Q: What are the two starting sequences?

A: The target is an archemetzincin from a Thermoprotei archaeon: MKYIRSNVMKSIEVSIEISEKIFQLRNEFLNKSRNQYLAEPIFYSLGKIINGYDRVLGIADIDAYSYGYNFIFGIAGYRIALVFLKRLRPEFWGEEHDKHKFLKRILKECLHELGHTFGLRHCRNPRCVMKFSNTIMDTDFKRAAFCINCSRRLEVSGIKVYSKIV

The binder is a nanobody, numbered sequentially along its chain: QVQLQESGGGLVQAGGSLRLSCAASGTISSFNFAGWYRQAPGKERELVASIYGDLAPDYADSVKGRFTISRDNAKNTVYLQMNSLKPEDTAVYYCAVGRGALSGDPLIEEYWGQGTQVTVSS

Folding the sequences together gives this model.
Amino acid sequence: MKYIRSNVMKSIEVSIEISEKIFQLRNEFLNKSRNQYLAEPIFYSLGKIINGYDRVLGIADIDAYSYGYNFIFGIAGYRIALVFLKRLRPEFWGEEHDKHKFLKRILKECLHELGHTFGLRHCRNPRCVMKFSNTIMDTDFKRAAFCINCSRRLEVSGIKVYSKIV
Amino acid sequence: QVQLQESGGGLVQAGGSLRLSCAASGTISSFNFAGWYRQAPGKERELVASIYGDLAPDYADSVKGRFTISRDNAKNTVYLQMNSLKPEDTAVYYCAVGRGALSGDPLIEEYWGQGTQVTVSS
């Protein structure tokens, strides 16, 4: 968590407080036939704990899906974002253990979902963190940075961007 | 696009009851999420009660046992029954419906009402 906090703060000007609150997943959220959690009810449940913060980023070590998707790396809406870790692990894809690759994937997904909470949509630039990742390879190809256009949109919203790509 | 309009707010004495209604301008059956939020002066908007699909309703701890959410998809309406009201329940109450985006990315699509004032006097 400290790695993710520090690297988000290096990319954009925000205050981050790490919460020790444990969010319990209801059994009804688990689709047993898929062995995956449905993301939407988890997302809405965070609405009960957002008080006192501008935004909440939830991180869950589970495999999740949304209707119409076989899996998702994250989901976002108004002031709430979720990142799901299970498929970001190299081991999930049959790769060797690689802590740095795992942390970099987490950072990219956190920046992506936080970008949505600030009003950003998906970007067409394949190197921009706001590019939609259909596969883990798309996540590996994009950088943990906003392109110039997405950076300008964040700055119009009052969010200063420290690292950018072209 | 769906427009939501809350009604049923007002002034009530502590211990009393109110029933809030949220009428939608369009079909809400495709929205798995329906919820009531509230915002007291100087505080952030918080989720008070919600329904997601066929799951059991979910409530904030401060209202459990006193508030009941329901929805009627045929009437495109969401309800909040508020019993045993306390001065702490004084807030603007907002109705919302939501779903995952259907346009090929996992974004939450939400629509909000304009809010209705509930004031609970001691």
């Amino acid at each position: 968590m400290k790695y993710i906090r520090s690297n988000v703060m290096k990319s954009i000007e925000v205050s981050i407080e790490i919460s020790e609150k444990i969010f319990q997943l209801r059994n009804e959220f688990l689709n047993k036939s898929r062995n995956q959690y449905l993301a939407e009810p988890i997302f809405y449940s965070l609405g009960k704990i957002i008080n006192g913060y501008d935004r909440v980023l939830g991180i869950a070590d589970i495999d999740a899906y949304s209707y119409g998707y076989n899996f998702i790396f994250g989901i976002a809406g108004y002031r709430i974002a979720l990142v799901f870790l299970k498929r970001l692990r190299p081991e999930f894809w049959g790769e060797e253990h690689d802590k740095h690759k795992f942390l970099k994937r987490i950072l990219k997904e956190c920046l992506h979902e936080l970008g949505h909470t600030f009003g950003l949509r998906h970007c067409r630039n394949p190197r921009c963190v706001m590019k939609f990742s259909n596969t883990i390879m798309d996540t590996d190809f994009k950088r943990a940075a906003f392109c110039i256009n997405c950076s300008r949109r964040l700055e119009v919203s009052g969010i200063k961007v420290y690292s950018k790509i072209v | 696009q769906v427009q939501l309009q809350e009604s049923g707010g007002g002034l009530v004495q502590a211990g009393g009851s109110l029933r809030l209604s949220c009428a939608a301008s369009g079909t809400i059956s495709s929205f798995n999420f329906a919820g009531w939020y509230r915002q007291a002066p100087g505080k952030e908007r918080e989720l008070v009660a919600s329904i997601y699909g066929d799951l059991a309703p979910d409530y904030a701890d401060s209202v459990k046992g006193r508030f009941t959410i329901s929805r009627d998809n045929a009437k495109n309406t969401v309800y909040l029954q508020m019993n045993s009201l306390k001065p702490e329940d004084t807030a603007v109450y907002y109705c919302a419906v939501g779903r995952g985006a259907l346009s090929g990315d996992p974004l939450i699509e939400e629509y909000w009402g304009q809010g209705t004032q509930v004031t609970v006097s001691s």

Q: Where do they meet?

A: The binder's CDR1 and CDR2 face a target helix bearing Glu40, Pro41, Tyr44 and Lys48. CDR3 runs along the strand at Ile75 and Ala76, toward His116 and His122. All structures and binding outcomes here are computed, not measured.

Q: Where does Y52V, in CDR2, land relative to the starting baseline?

A: Below it in predicted binding. The binder's Tyr52 lies against the target's Leu38, Glu40, Pro41 and Tyr44, and with valine no reliable pose emerges. Valine is probably too short to cover that surface.

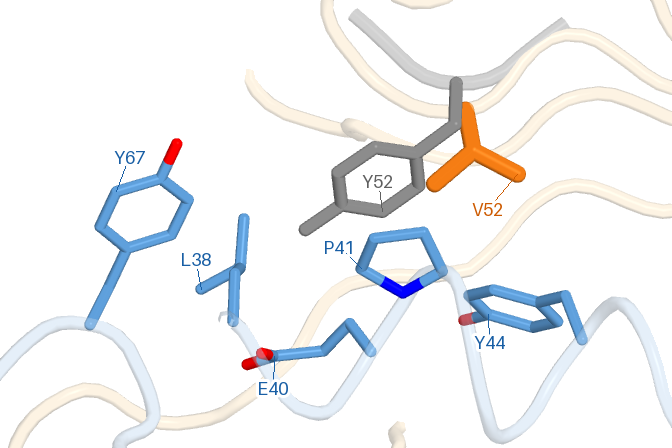
Y52V overlaid on the earlier pose near Leu38, Glu40, Pro41 and Tyr44, with the old side chain gray, the new one orange and target residues blue. Dashes in these pictures mark polar contacts in a single prediction; the text goes by what most predictions agree on, which may be fewer bonds.

Q: Does F33V/L55F/D105N, one swap per CDR, outperform the baseline?

A: No, it is predicted to underperform, and its placement is uncertain. In the baseline, Phe33 rests on the target's Tyr44, Leu55 on Glu28, Phe29 and Pro41, and Asp105 hydrogen-bonds to Tyr69 and His122. Any of the swaps could be responsible.

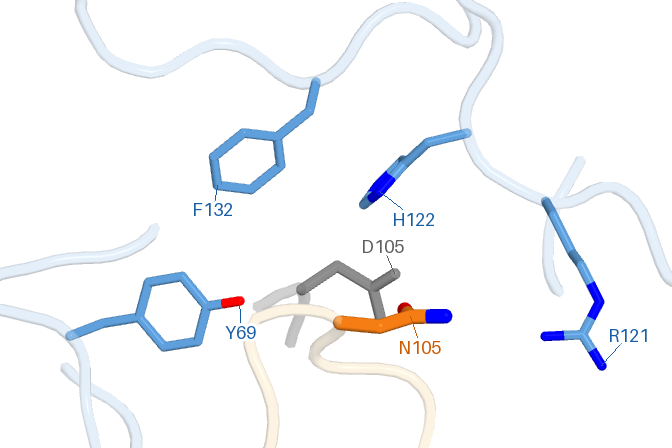
D105N beside the target's Tyr69, Arg121, His122 and Phe132.

Q: Does G100L, in CDR3, leave binding intact?

A: Yes, it improves predicted binding and becomes the baseline. Glycine only grazes the target's Glu40, whereas leucine presses against Glu40 and Tyr67, presumably filling empty space.

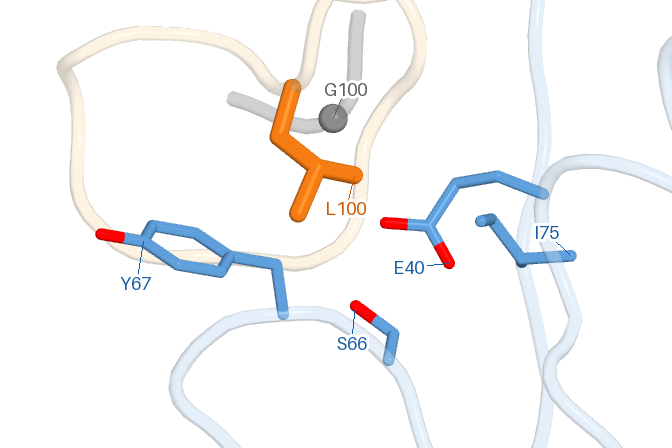
G100L with the target's Glu40, Ser66, Tyr67 and Ile75.

Q: Where does F33Y/P106L, in CDR1 and CDR3, land?

A: Above the baseline in the predictions, so both swaps stay. Tyr33 keeps the ring contact with the target's Tyr44. Leu106 retains proline's contacts with Tyr69 and Ile72, trades Ile75 for Phe132, and adds a backbone hydrogen bond with Ala76, while the binder's Leu100 settles on Ile75. Unlike proline, leucine has a backbone NH, which may help pair with the strand, though neither swap is tested alone.

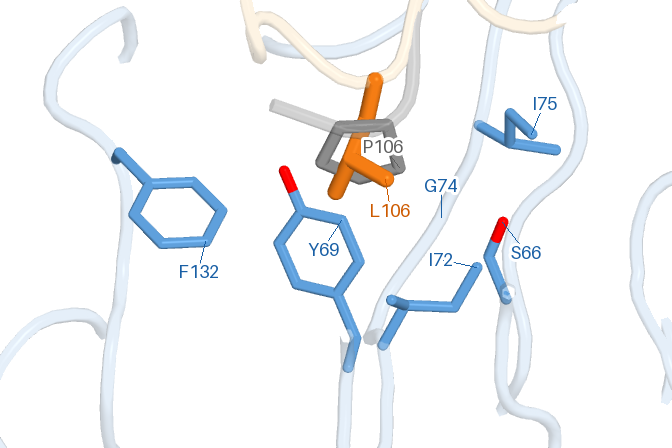
P106L among the target's Tyr69, Ile72, Ile75 and Phe132.

Q: Does L100F outperform this baseline?

A: No, predicted binding falls. Phenylalanine keeps leucine's contact with the target's Ile75 and adds Glu40 and Ser66, while CDR2's bonds rearrange. The contacts don't explain the drop; the ring may fit less comfortably.

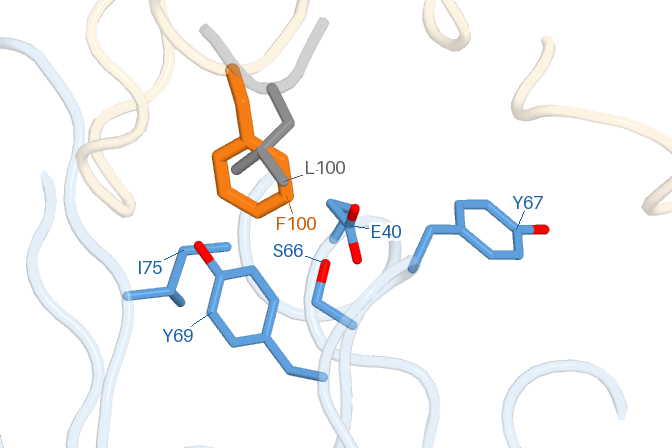
L100F near the target's Glu40, Ser66 and Ile75.

Q: Does Y33P leave binding intact?

A: No, it severely impairs predicted binding, leaving no dependable pose. Proline removes the ring lying on the target's Tyr44 and may also distort CDR1.

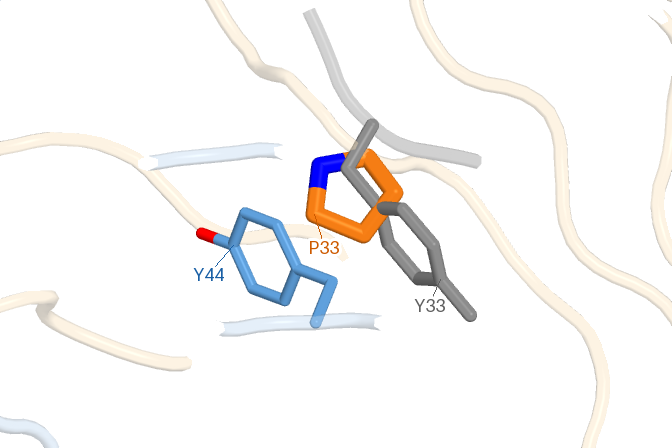
Y33P beside the target's Tyr44.

Q: Where does D105R/L107Y/E110F, all in CDR3, land?

A: Below the baseline, as modelled. Asp105 forms a salt bridge with the target's Arg121 and a hydrogen bond with His122; arginine loses both and brings a like charge toward Arg121, a plausible cause. Tyr107 trades Arg121 for Gly77, Phe110 adds Tyr78, and the binder's Leu106 loses its backbone bond with Ala76.

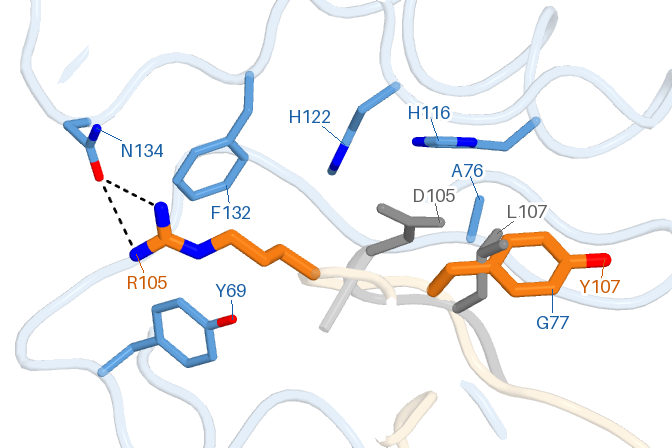
L107Y and D105R near the target's Ala76, Gly77, His116 and His122.

Q: Does E110F alone outperform the baseline?

A: No, they are predicted to perform alike, so it is not kept. Glutamate touches the target's Tyr44, and phenylalanine adds Phe43 and Tyr78. The binder's framework loses hydrogen bonds to Asn51 and Gly52, perhaps offsetting the aromatic packing.

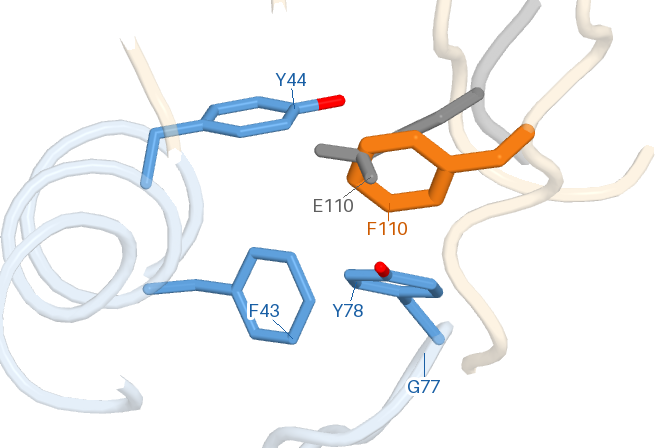
E110F among the target's Phe43, Tyr44 and Tyr78.

Q: Does Y52F/G98T/I108F, in CDR2 and CDR3, leave binding intact?

A: No, predicted binding drops sharply, with no trustworthy pose. Ile108 normally nestles against the target's Phe43, Tyr44 and Ile75 and pairs with Ala76's backbone, while Gly98 skims Tyr44. Larger residues may crowd this area, but the loss of Tyr52's hydroxyl could also matter.

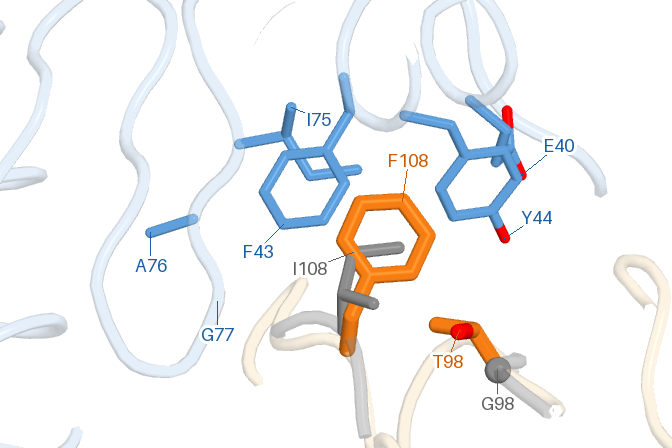
I108F and G98T near the target's Phe43, Tyr44, Ile75 and Ala76.

Q: Where does R99T/D105Y/L107S, within CDR3, land?

A: Far below the baseline in predicted binding, and its pose is unresolved. The swaps remove the charge that pairs with the target's Arg121, shrink the side chain covering Ala76 and His116, and replace an arginine whose backbone bonds to Tyr44. Their effects cannot be separated.

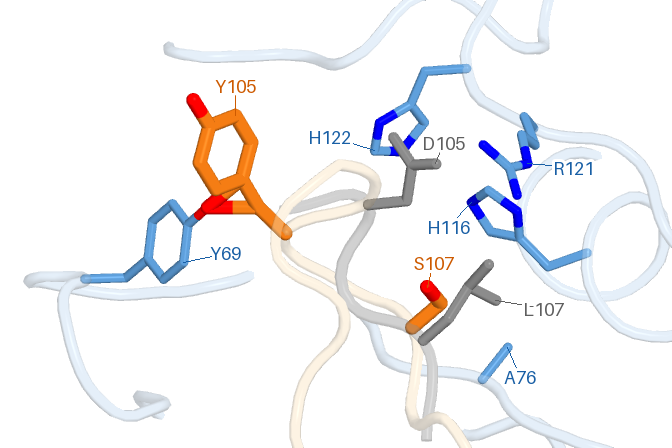
D105Y and L107S near the target's Ala76, His116, Arg121 and His122.

Q: Does G98A/L107Y/E110F, also within CDR3, outperform the baseline?

A: Yes, it is predicted to outperform, and all three swaps carry forward. Alanine's methyl rests on the target's Tyr44, which glycine hardly reaches. Tyr107 covers Ala76, Gly77 and His116, and Phe110 meets Phe43, Tyr44 and Tyr78. Since E110F alone is neutral, the gain probably involves one or both of the others. The same two aromatics appear in the losing D105R variant, which casts more suspicion on that arginine.

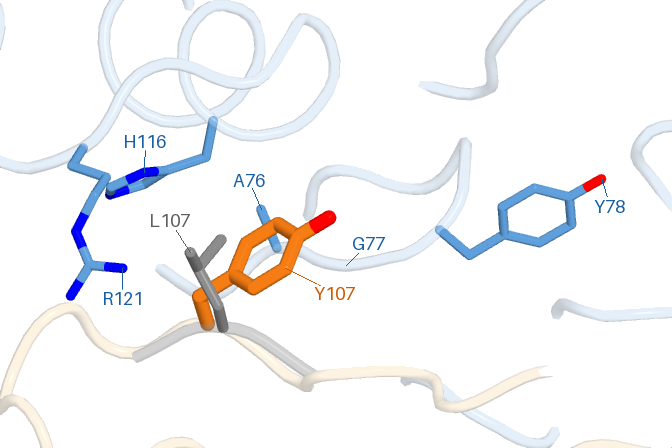
L107Y with the target's Ala76, Gly77 and His116.

Q: Does Y52V/Y59T/Y107W, in CDR2 and CDR3, leave binding intact?

A: No, it impairs predicted binding. Val52 keeps the target's Tyr44 but loses Glu40 and Pro41, and position 59 stays marginal to Lys48. Trp107 additionally reaches Thr117, yet the binder's Asp105 loses backbone-mediated bonds with His116 and His122. The shortened residue 52 and the disturbed CDR3 are both suspects.

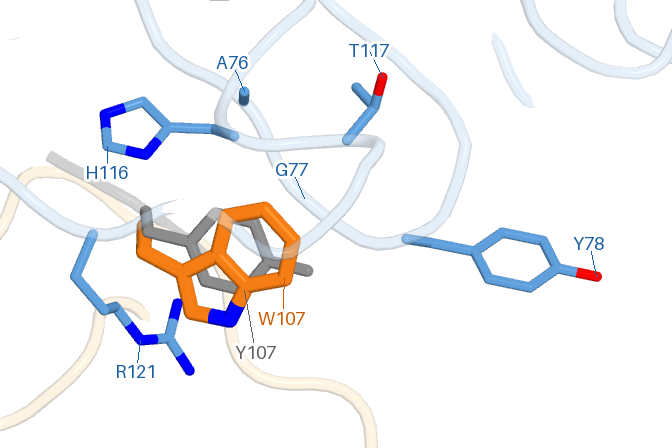
Y107W near the target's Ala76, Gly77, His116 and Thr117.

Q: Where does D58Q, in CDR2, land?

A: On par in the predictions, so the baseline stands. Aspartate's salt bridge with the target's Lys48 gives way to a hydrogen bond with Tyr44's backbone and contact with Ser45. The binder's Asp61 takes over Lys48, which may compensate.

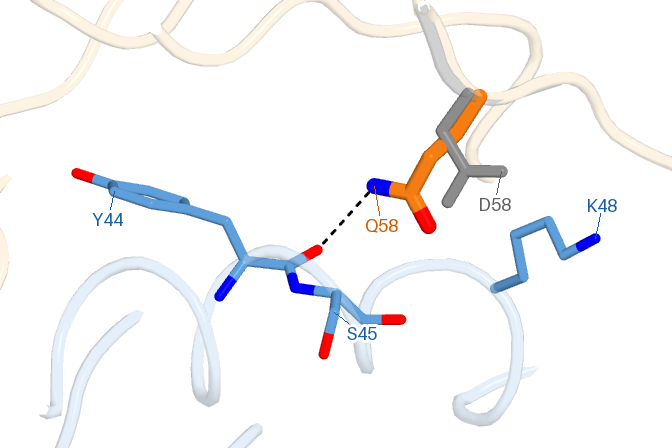
D58Q near the target's Tyr44, Ser45 and Lys48.

Q: Does R99Y, in CDR3, outperform the baseline?

A: No, it is predicted to underperform. Both side chains only brush the target's Tyr44, so the contacts offer no explanation.

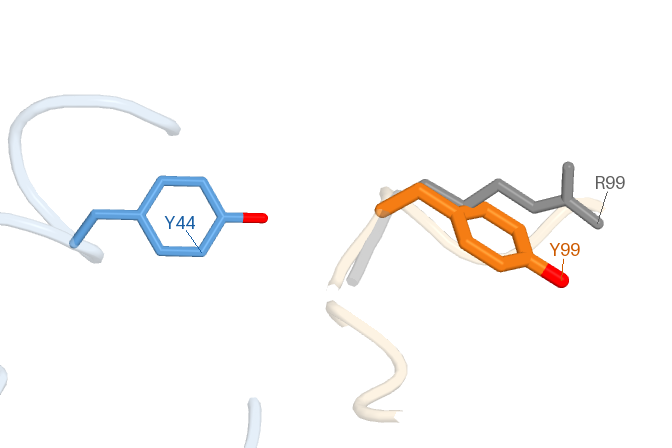
R99Y beside the target's Tyr44.

Q: Does Y33K/Y52V/Y107N, across the three CDRs, leave binding intact?

A: No, predicted binding is far weaker, with no credible pose. The swaps strip two rings from the target helix around Tyr44 and another from Ala76, Gly77 and His116. The combined loss of packing is a likely cause.

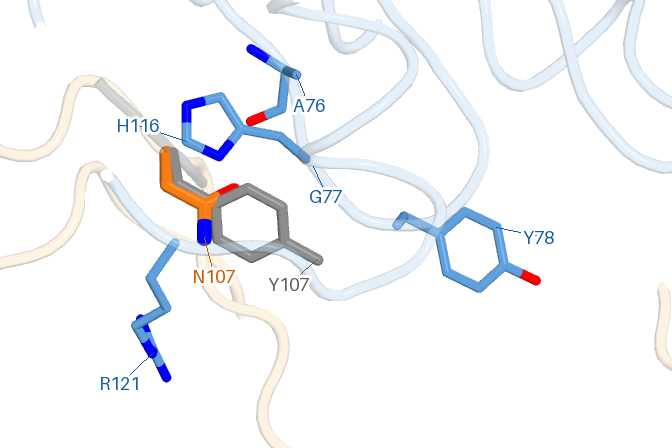
Y107N near the target's Ala76, Gly77 and His116.

Q: Which design is best overall?

A: The one carrying F33Y/G98A/G100L/P106L/L107Y/E110F, which has a confidently modelled interface and far better predicted binding than the start: QVQLQESGGGLVQAGGSLRLSCAASGTISSFNYAGWYRQAPGKERELVASIYGDLAPDYADSVKGRFTISRDNAKNTVYLQMNSLKPEDTAVYYCAVARLALSGDLYIEFYWGQGTQVTVSS

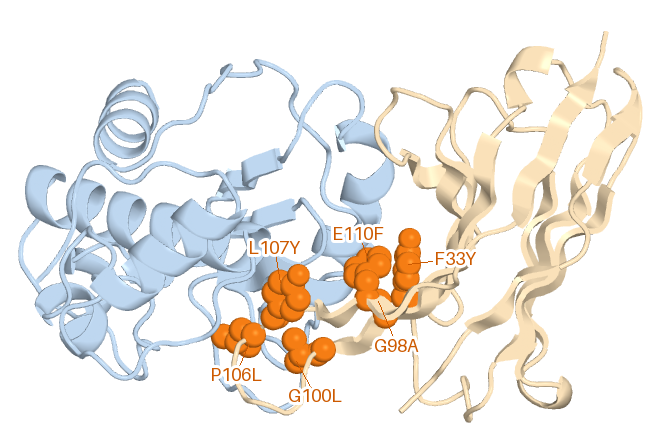
The final complex, target pale blue and binder pale orange, with side chains that differ from the start as orange spheres.

Q: What does this target want from a binder?

A: The predictions favor covering the helix around the target's Tyr44 with tyrosines at binder positions 33 and 52, alongside a small alanine at 98 and a tolerated phenylalanine at 110. Along the strand, they favor Leu106 and Ile108, which combine hydrophobic packing with backbone bonds to Ala76, and Tyr107 against His116. They also favor aspartate at 105, facing Arg121 and His122; every variant replacing it fares worse, though always with other swaps present.

Leucine at 100 beats glycine and phenylalanine, although it shows no clear target contact in the final model. Position 58 accepts aspartate or glutamine. The predictions argue against proline at 33, valine at 52, tyrosine at 99 and, less certainly, a positive charge at 105 or extra bulk at 108.